A review of minibinder substitutions against a bacterial rubrerythrin diiron-binding domain-containing protein

Target sequence: MAGAICMNVLKFQIKLAYRVELFGTGFYRGLSKQYNTKYPDLTKMLDHAAAQEYGHSKLFSACYSGLFNKKLGGEKFWLGFGFCQSYFLFVLPVSLKLKLARITELLAVKQFERDLAAGAKNKYIDIVKRIIQDEKDHAEICNKWKKS

Starting binder sequence: KKESDEELDDFEDYLSDHSFPQFIFYINFFFFFKFKDNPKSVYDLLQSMSDDELIKLLKSFLAKFLKKRLKYMLKFAKNKTVKEFIEFLLEILK

The site on this rubrerythrin domain protein was largely helical. It offered aromatic and aliphatic side chains, including F12, W78, F81, F88, I103 and L107, alongside basic ones such as K11, K15, R19, K99 and R102, with V91, L92 and P93 in a loop. The binder was a 94-residue minibinder whose starting version could not be placed on the target with confidence. Every structure and binding outcome described here was computed, and none was measured.

Candidate 1. The variant with I to T at position 55 was predicted to perform worse against the target than the starting design. Neither version had a dependable pose, so no contact could account for the result. Threonine is more polar than isoleucine and may have weakened a hydrophobic face of the binder's third helix.

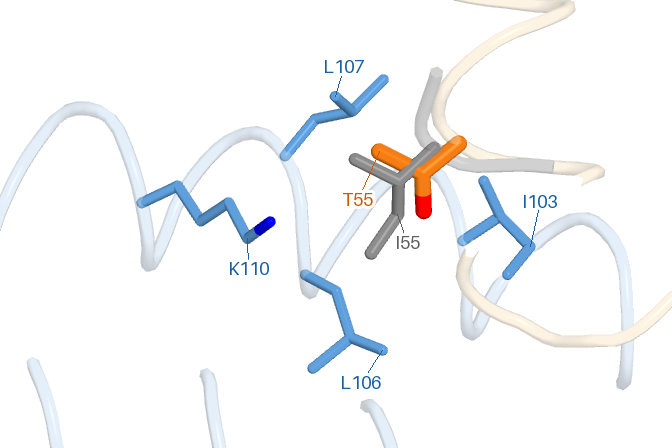
I to T at binder position 55 is shown with target I103, L106, L107 and K110, with the old side chain in gray, the new one in orange and target residues in blue. Each close-up shows one of several predicted models, with close polar atoms joined by dashes; the text goes by what most predictions agree on, which may be fewer bonds.

Candidate 2. Changing N to E at position 28 gave predicted binding inferior to that of the starting design. The substitution replaced a neutral amide in the first helix with a longer, negatively charged side chain. The binder's placement was uncertain both before and after, leaving the cause open.

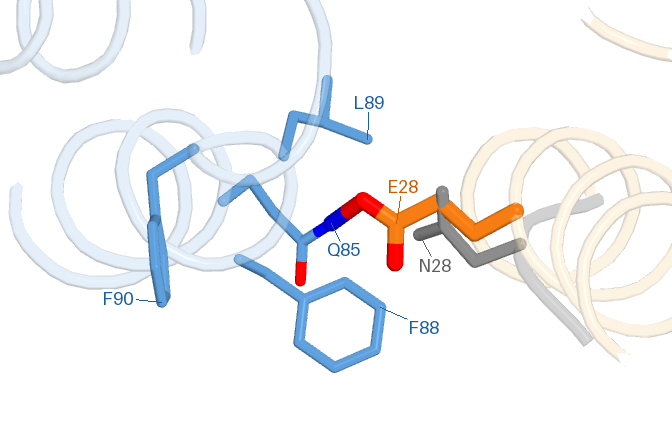
N to E at binder position 28 is shown with target Q85, F88, L89 and F90.

Candidate 3. The binder carrying L to K at position 54 underperformed the starting design in the predictions. Again there were no reliable contacts to compare. A charge in place of leucine could have disturbed the packing of the third helix, either within the binder or against the target.

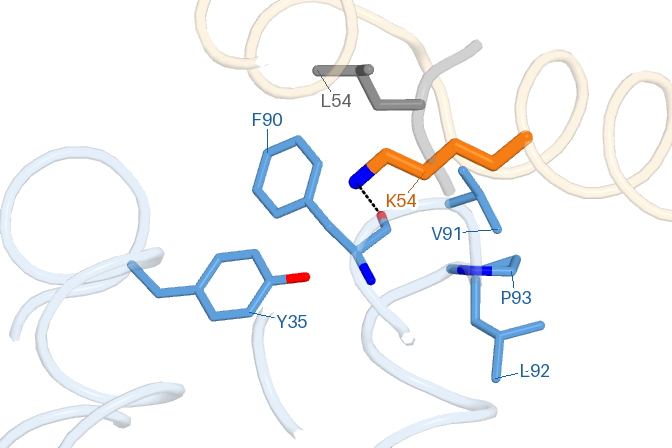
L to K at binder position 54 is shown with target Y35, F90, V91, L92 and P93, with the old binder laid onto the new pose.

Candidate 4. The variant with E to Q at position 12 was predicted to perform better than the starting design, and a confident pose emerged. Binder Q12, in the first helix, hydrogen bonded to target K15 and the backbone of target N8, and packed against target F12. Unlike glutamate, glutamine can both donate and accept hydrogen bonds, which plausibly suited this pairing of a backbone group and a lysine. This became the best design so far, and Q12 was carried forward.

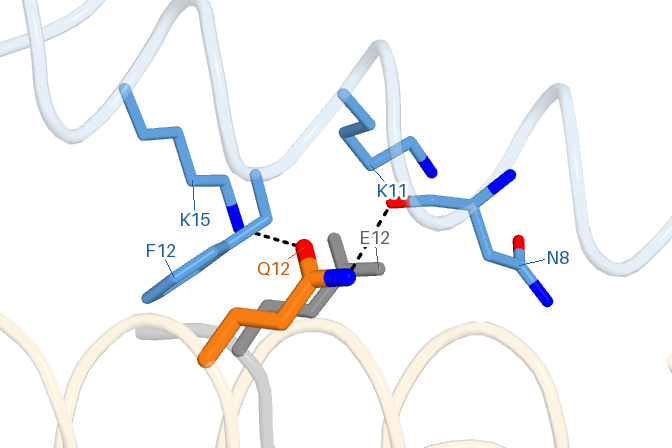
E to Q at binder position 12 is shown with target N8, K11, F12 and K15.

Candidate 5. With F to N at position 85, computed binding was inferior to that of the best design so far. The phenylalanine, in the binder's fourth helix, had rested against target N8, V9 and F12, whereas the variant had no reliable placement. A small polar amide probably could not cover this mostly nonpolar patch as the ring had.

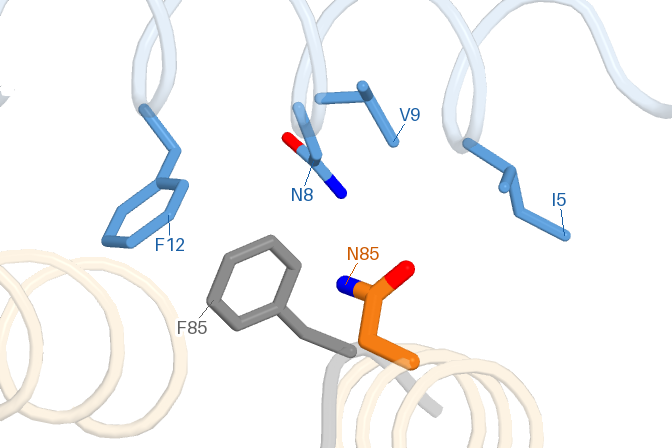
F to N at binder position 85 is shown with target I5, N8, V9 and F12.

Candidate 6. The binder carrying F to L at position 88 matched the best design so far in predicted binding. In the fourth helix, phenylalanine had touched target M1, I5 and V9, and leucine retained I5 and V9. Elsewhere, binder P21 lost its contact with target F77. A smaller hydrophobic residue apparently sufficed here, but with no gain the substitution was not kept.

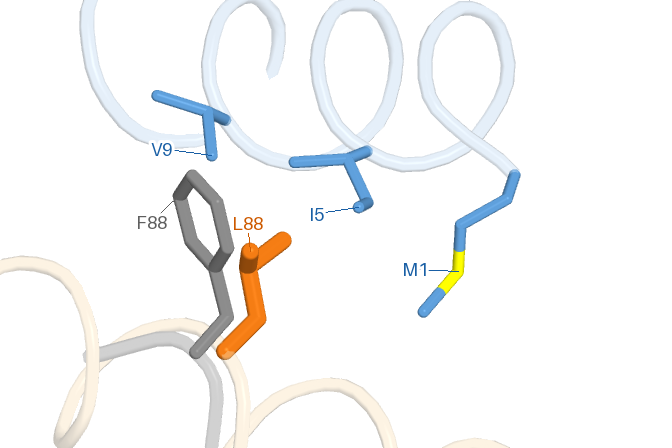
F to L at binder position 88 is shown with target M1, I5 and V9.

Candidate 7. The variant with N to W at position 28 was predicted to perform worse than the best design so far. The asparagine had hydrogen bonded to target Q85 while lying against target F88, and with tryptophan the pose became uncertain. Taken with the earlier glutamate result, this suggested a preference for a compact, neutral polar residue, although glutamate had been tried before a pose was established.

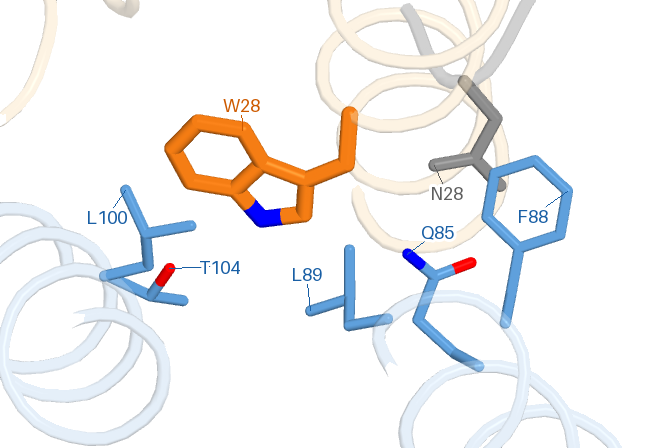
N to W at binder position 28 is shown with target Q85, F88, L89, L100 and T104.

Candidate 8. Changing D to N at position 9 left modelled binding inferior to that of the best design so far. The aspartate, in the first helix, had formed salt bridges with target K11, K15 and K70, while the variant could not be placed confidently. Because asparagine keeps nearly the same shape, the negative charge was probably what this lysine cluster favored.

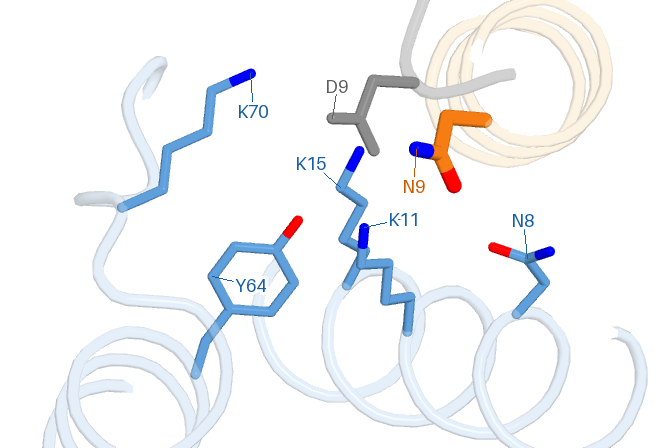
D to N at binder position 9 is shown with target N8, K11, K15, Y64 and K70.

Candidate 9. The binder carrying L to S at position 46 was predicted to underperform the best design so far. This second-helix leucine had hydrogen bonded through its backbone to target K99, and the variant lacked a dependable pose. Serine has the same backbone, so that contact did not explain the decline. The leucine side chain may have helped hold the helix in position.

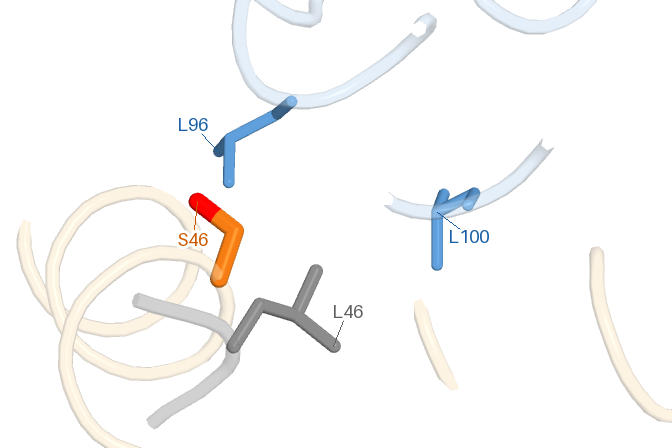
L to S at binder position 46 is shown with target L96 and L100, with the variant laid onto the earlier design's pose.

Candidate 10. The variant with D to A at position 13 performed far worse in the predictions than the best design so far. The aspartate had made salt bridges with target K15 and R19, one helical turn from binder D9. Alanine can make neither, and confidence in the pose was lost. The size of the decline suggested that this charge pairing anchored the first helix.

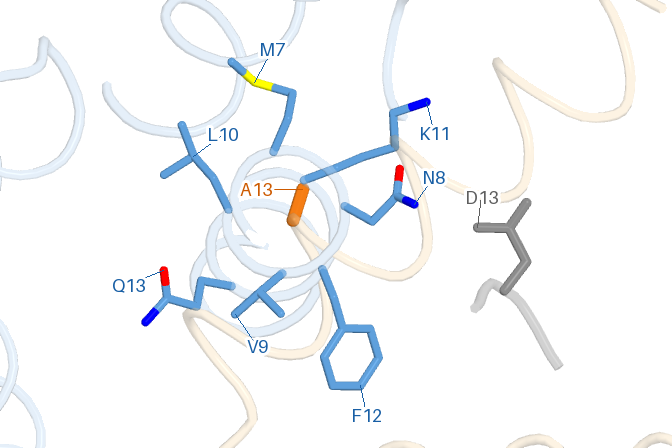
D to A at binder position 13 is shown with target M7, N8, V9, L10, K11, F12 and Q13, with the variant laid onto the earlier design's pose.

Candidate 11. With F to M at position 20, predicted binding was far inferior to that of the best design so far. The first-helix phenylalanine had packed against target W78, but the methionine variant had no reliable placement. Since methionine is also hydrophobic, the tryptophan seemed to call for something more specific, probably a flat, rigid aromatic partner.

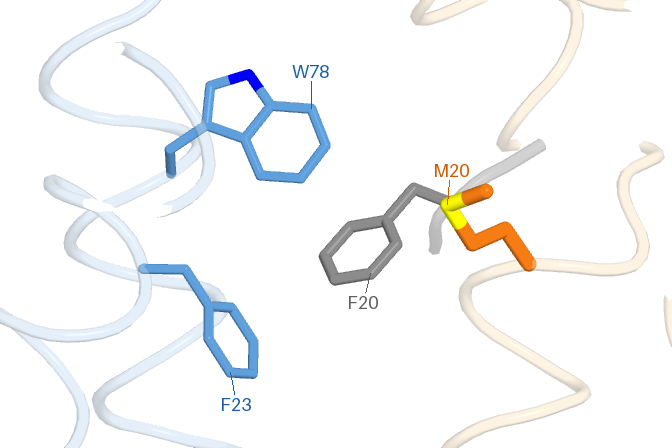
F to M at binder position 20 is shown with target F23 and W78.

Candidate 12. The binder carrying Q to M at position 12 underperformed the best design so far in computed binding, and its pose was uncertain. Methionine has a similar length and might still lie against target F12, but it cannot reproduce glutamine's hydrogen bonds to target N8 and K15. With both glutamate and methionine faring worse, the neutral amide appeared to be the useful feature.

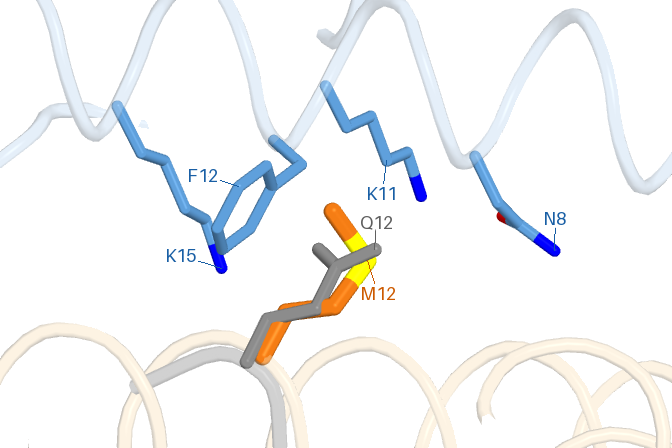
Q to M at binder position 12 is shown with target N8, K11, F12 and K15.

Candidate 13. The variant with S to I at position 16 was predicted to perform far better than the best design so far. Serine, in the first helix, had reached only target R19, through a hydrogen bond and some packing. Isoleucine gave up that bond but nestled against target F12, K15, L16 and R19. Binder D17 also gained packing against target R19, as did binder F31 against target L92. The branched side chain probably filled a space lined by nonpolar residues and the hydrocarbon stems of lysine and arginine. This became the best design so far, carrying both Q12 and I16.

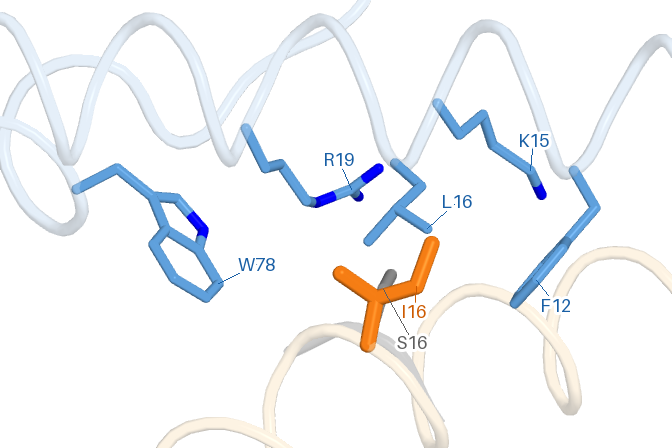
S to I at binder position 16 is shown with target F12, K15, L16, R19 and W78.

Candidate 14. Changing D to Y at position 9 gave predicted binding inferior to that of the best design so far. The binder's backbone still hydrogen bonded to target K15, but the salt bridges that aspartate made in this design, to target K15 and K70, disappeared. As with asparagine, the missing charge was the likely cause, and the ring added no packing to compensate.

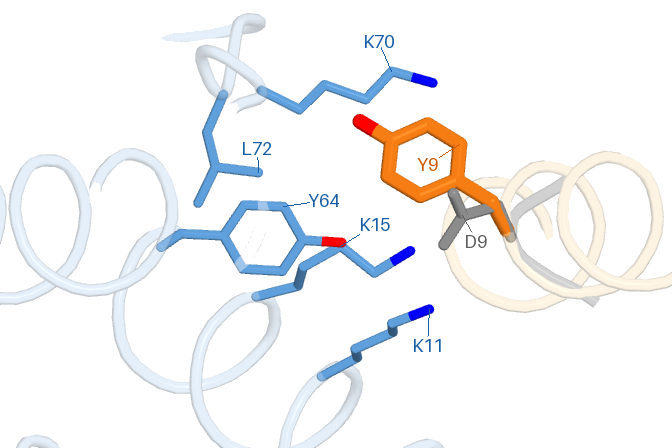
D to Y at binder position 9 is shown with target K11, K15, Y64, K70 and L72.

Candidate 15. The binder carrying F to Y at position 35 was predicted to match the best design so far. Both rings, late in the first helix, rested on V91 in the target's loop. The added hydroxyl found no partner on the target and apparently did no harm. Phenylalanine was retained.

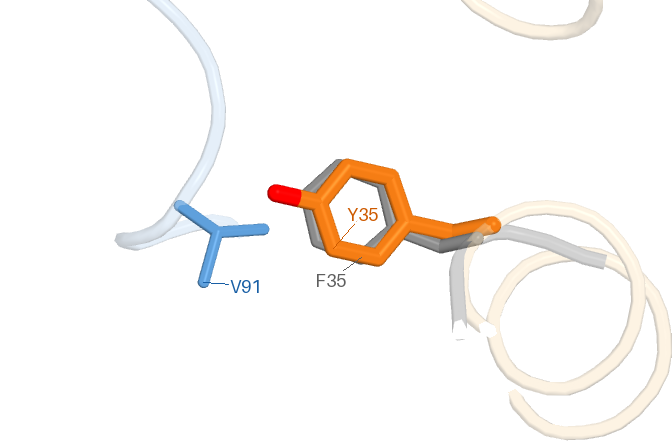
F to Y at binder position 35 is shown with target V91.

Candidate 16. The variant with I to F at position 24 performed on par with the best design so far in the predictions. Isoleucine had packed against target F81, and the larger ring also reached target F23. Meanwhile binder Q12 lost its packing against target K15. The changes may have offset each other, or the extra contact may have mattered little. Isoleucine stayed.

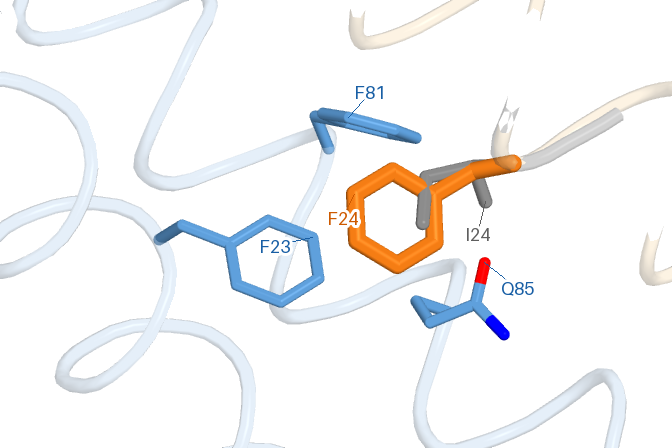
I to F at binder position 24 is shown with target F23, F81 and Q85.

Candidate 17. With F to I at position 25, modelled binding was indistinguishable from that of the best design so far. The phenylalanine had made no consistent contact with the target, and isoleucine only grazed target F81, while neighboring binder I24 picked up target F23. This first-helix position seemed peripheral to the interface, and the substitution was not adopted.

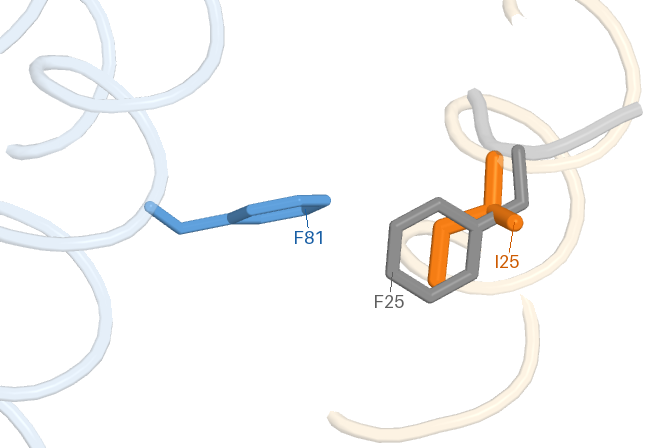
F to I at binder position 25 is shown with target F81.

The best design overall was candidate 13, which combined E to Q at position 12 with S to I at position 16. It had a confident modelled interface and was predicted to bind far better than the starting design.

Final binder sequence: KKESDEELDDFQDYLIDHSFPQFIFYINFFFFFKFKDNPKSVYDLLQSMSDDELIKLLKSFLAKFLKKRLKYMLKFAKNKTVKEFIEFLLEILK

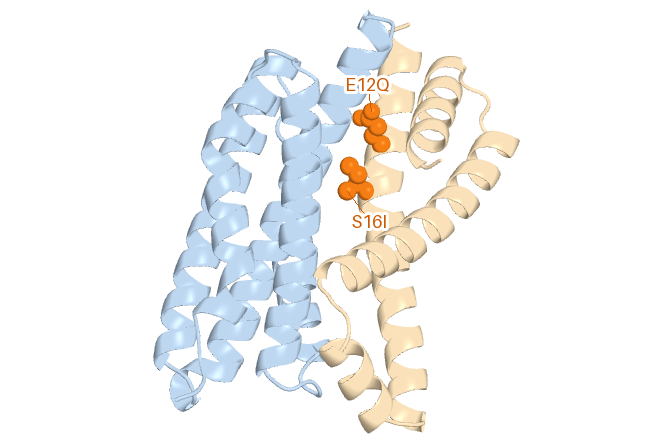
The whole final complex is shown with the target in pale blue, the binder in pale orange and the side chains that differ from the start as orange spheres.

The predictions favored a first helix that matched the target's alternating charged and nonpolar surfaces. Acidic residues at binder positions 9 and 13 met the basic patch around target K15, R19 and K70, and binder D17 also paired with R19. Among these charges, position 12 favored a neutral amide and position 16 a branched hydrophobic side chain. Further along, position 20 favored an aromatic ring against target W78, and position 28 a small amide beside target Q85.

The other helices extended the interface. Binder F85 favored a large nonpolar side chain against target V9 and F12. In the final model, binder L46 packed against target L96, L54 against target K99 and I103, and I55 against target I103, L106, L107 and K110. These contacts offered a plausible reason to keep all three hydrophobic, although positions 54 and 55 were tested only before a pose had emerged. Binder D51 added a salt bridge to target R102, but was never varied.

Binder positions 24, 25, 35 and 88 each accepted another hydrophobic or aromatic residue without predicted gain. The predictions argued against removing the charge at 9 or 13, replacing the amide at 12, adding bulk or charge at 28, and putting polar residues at 46, 54, 55 or 85. The heaviest predicted penalties came from giving up the aspartate at 13 or the ring at 20.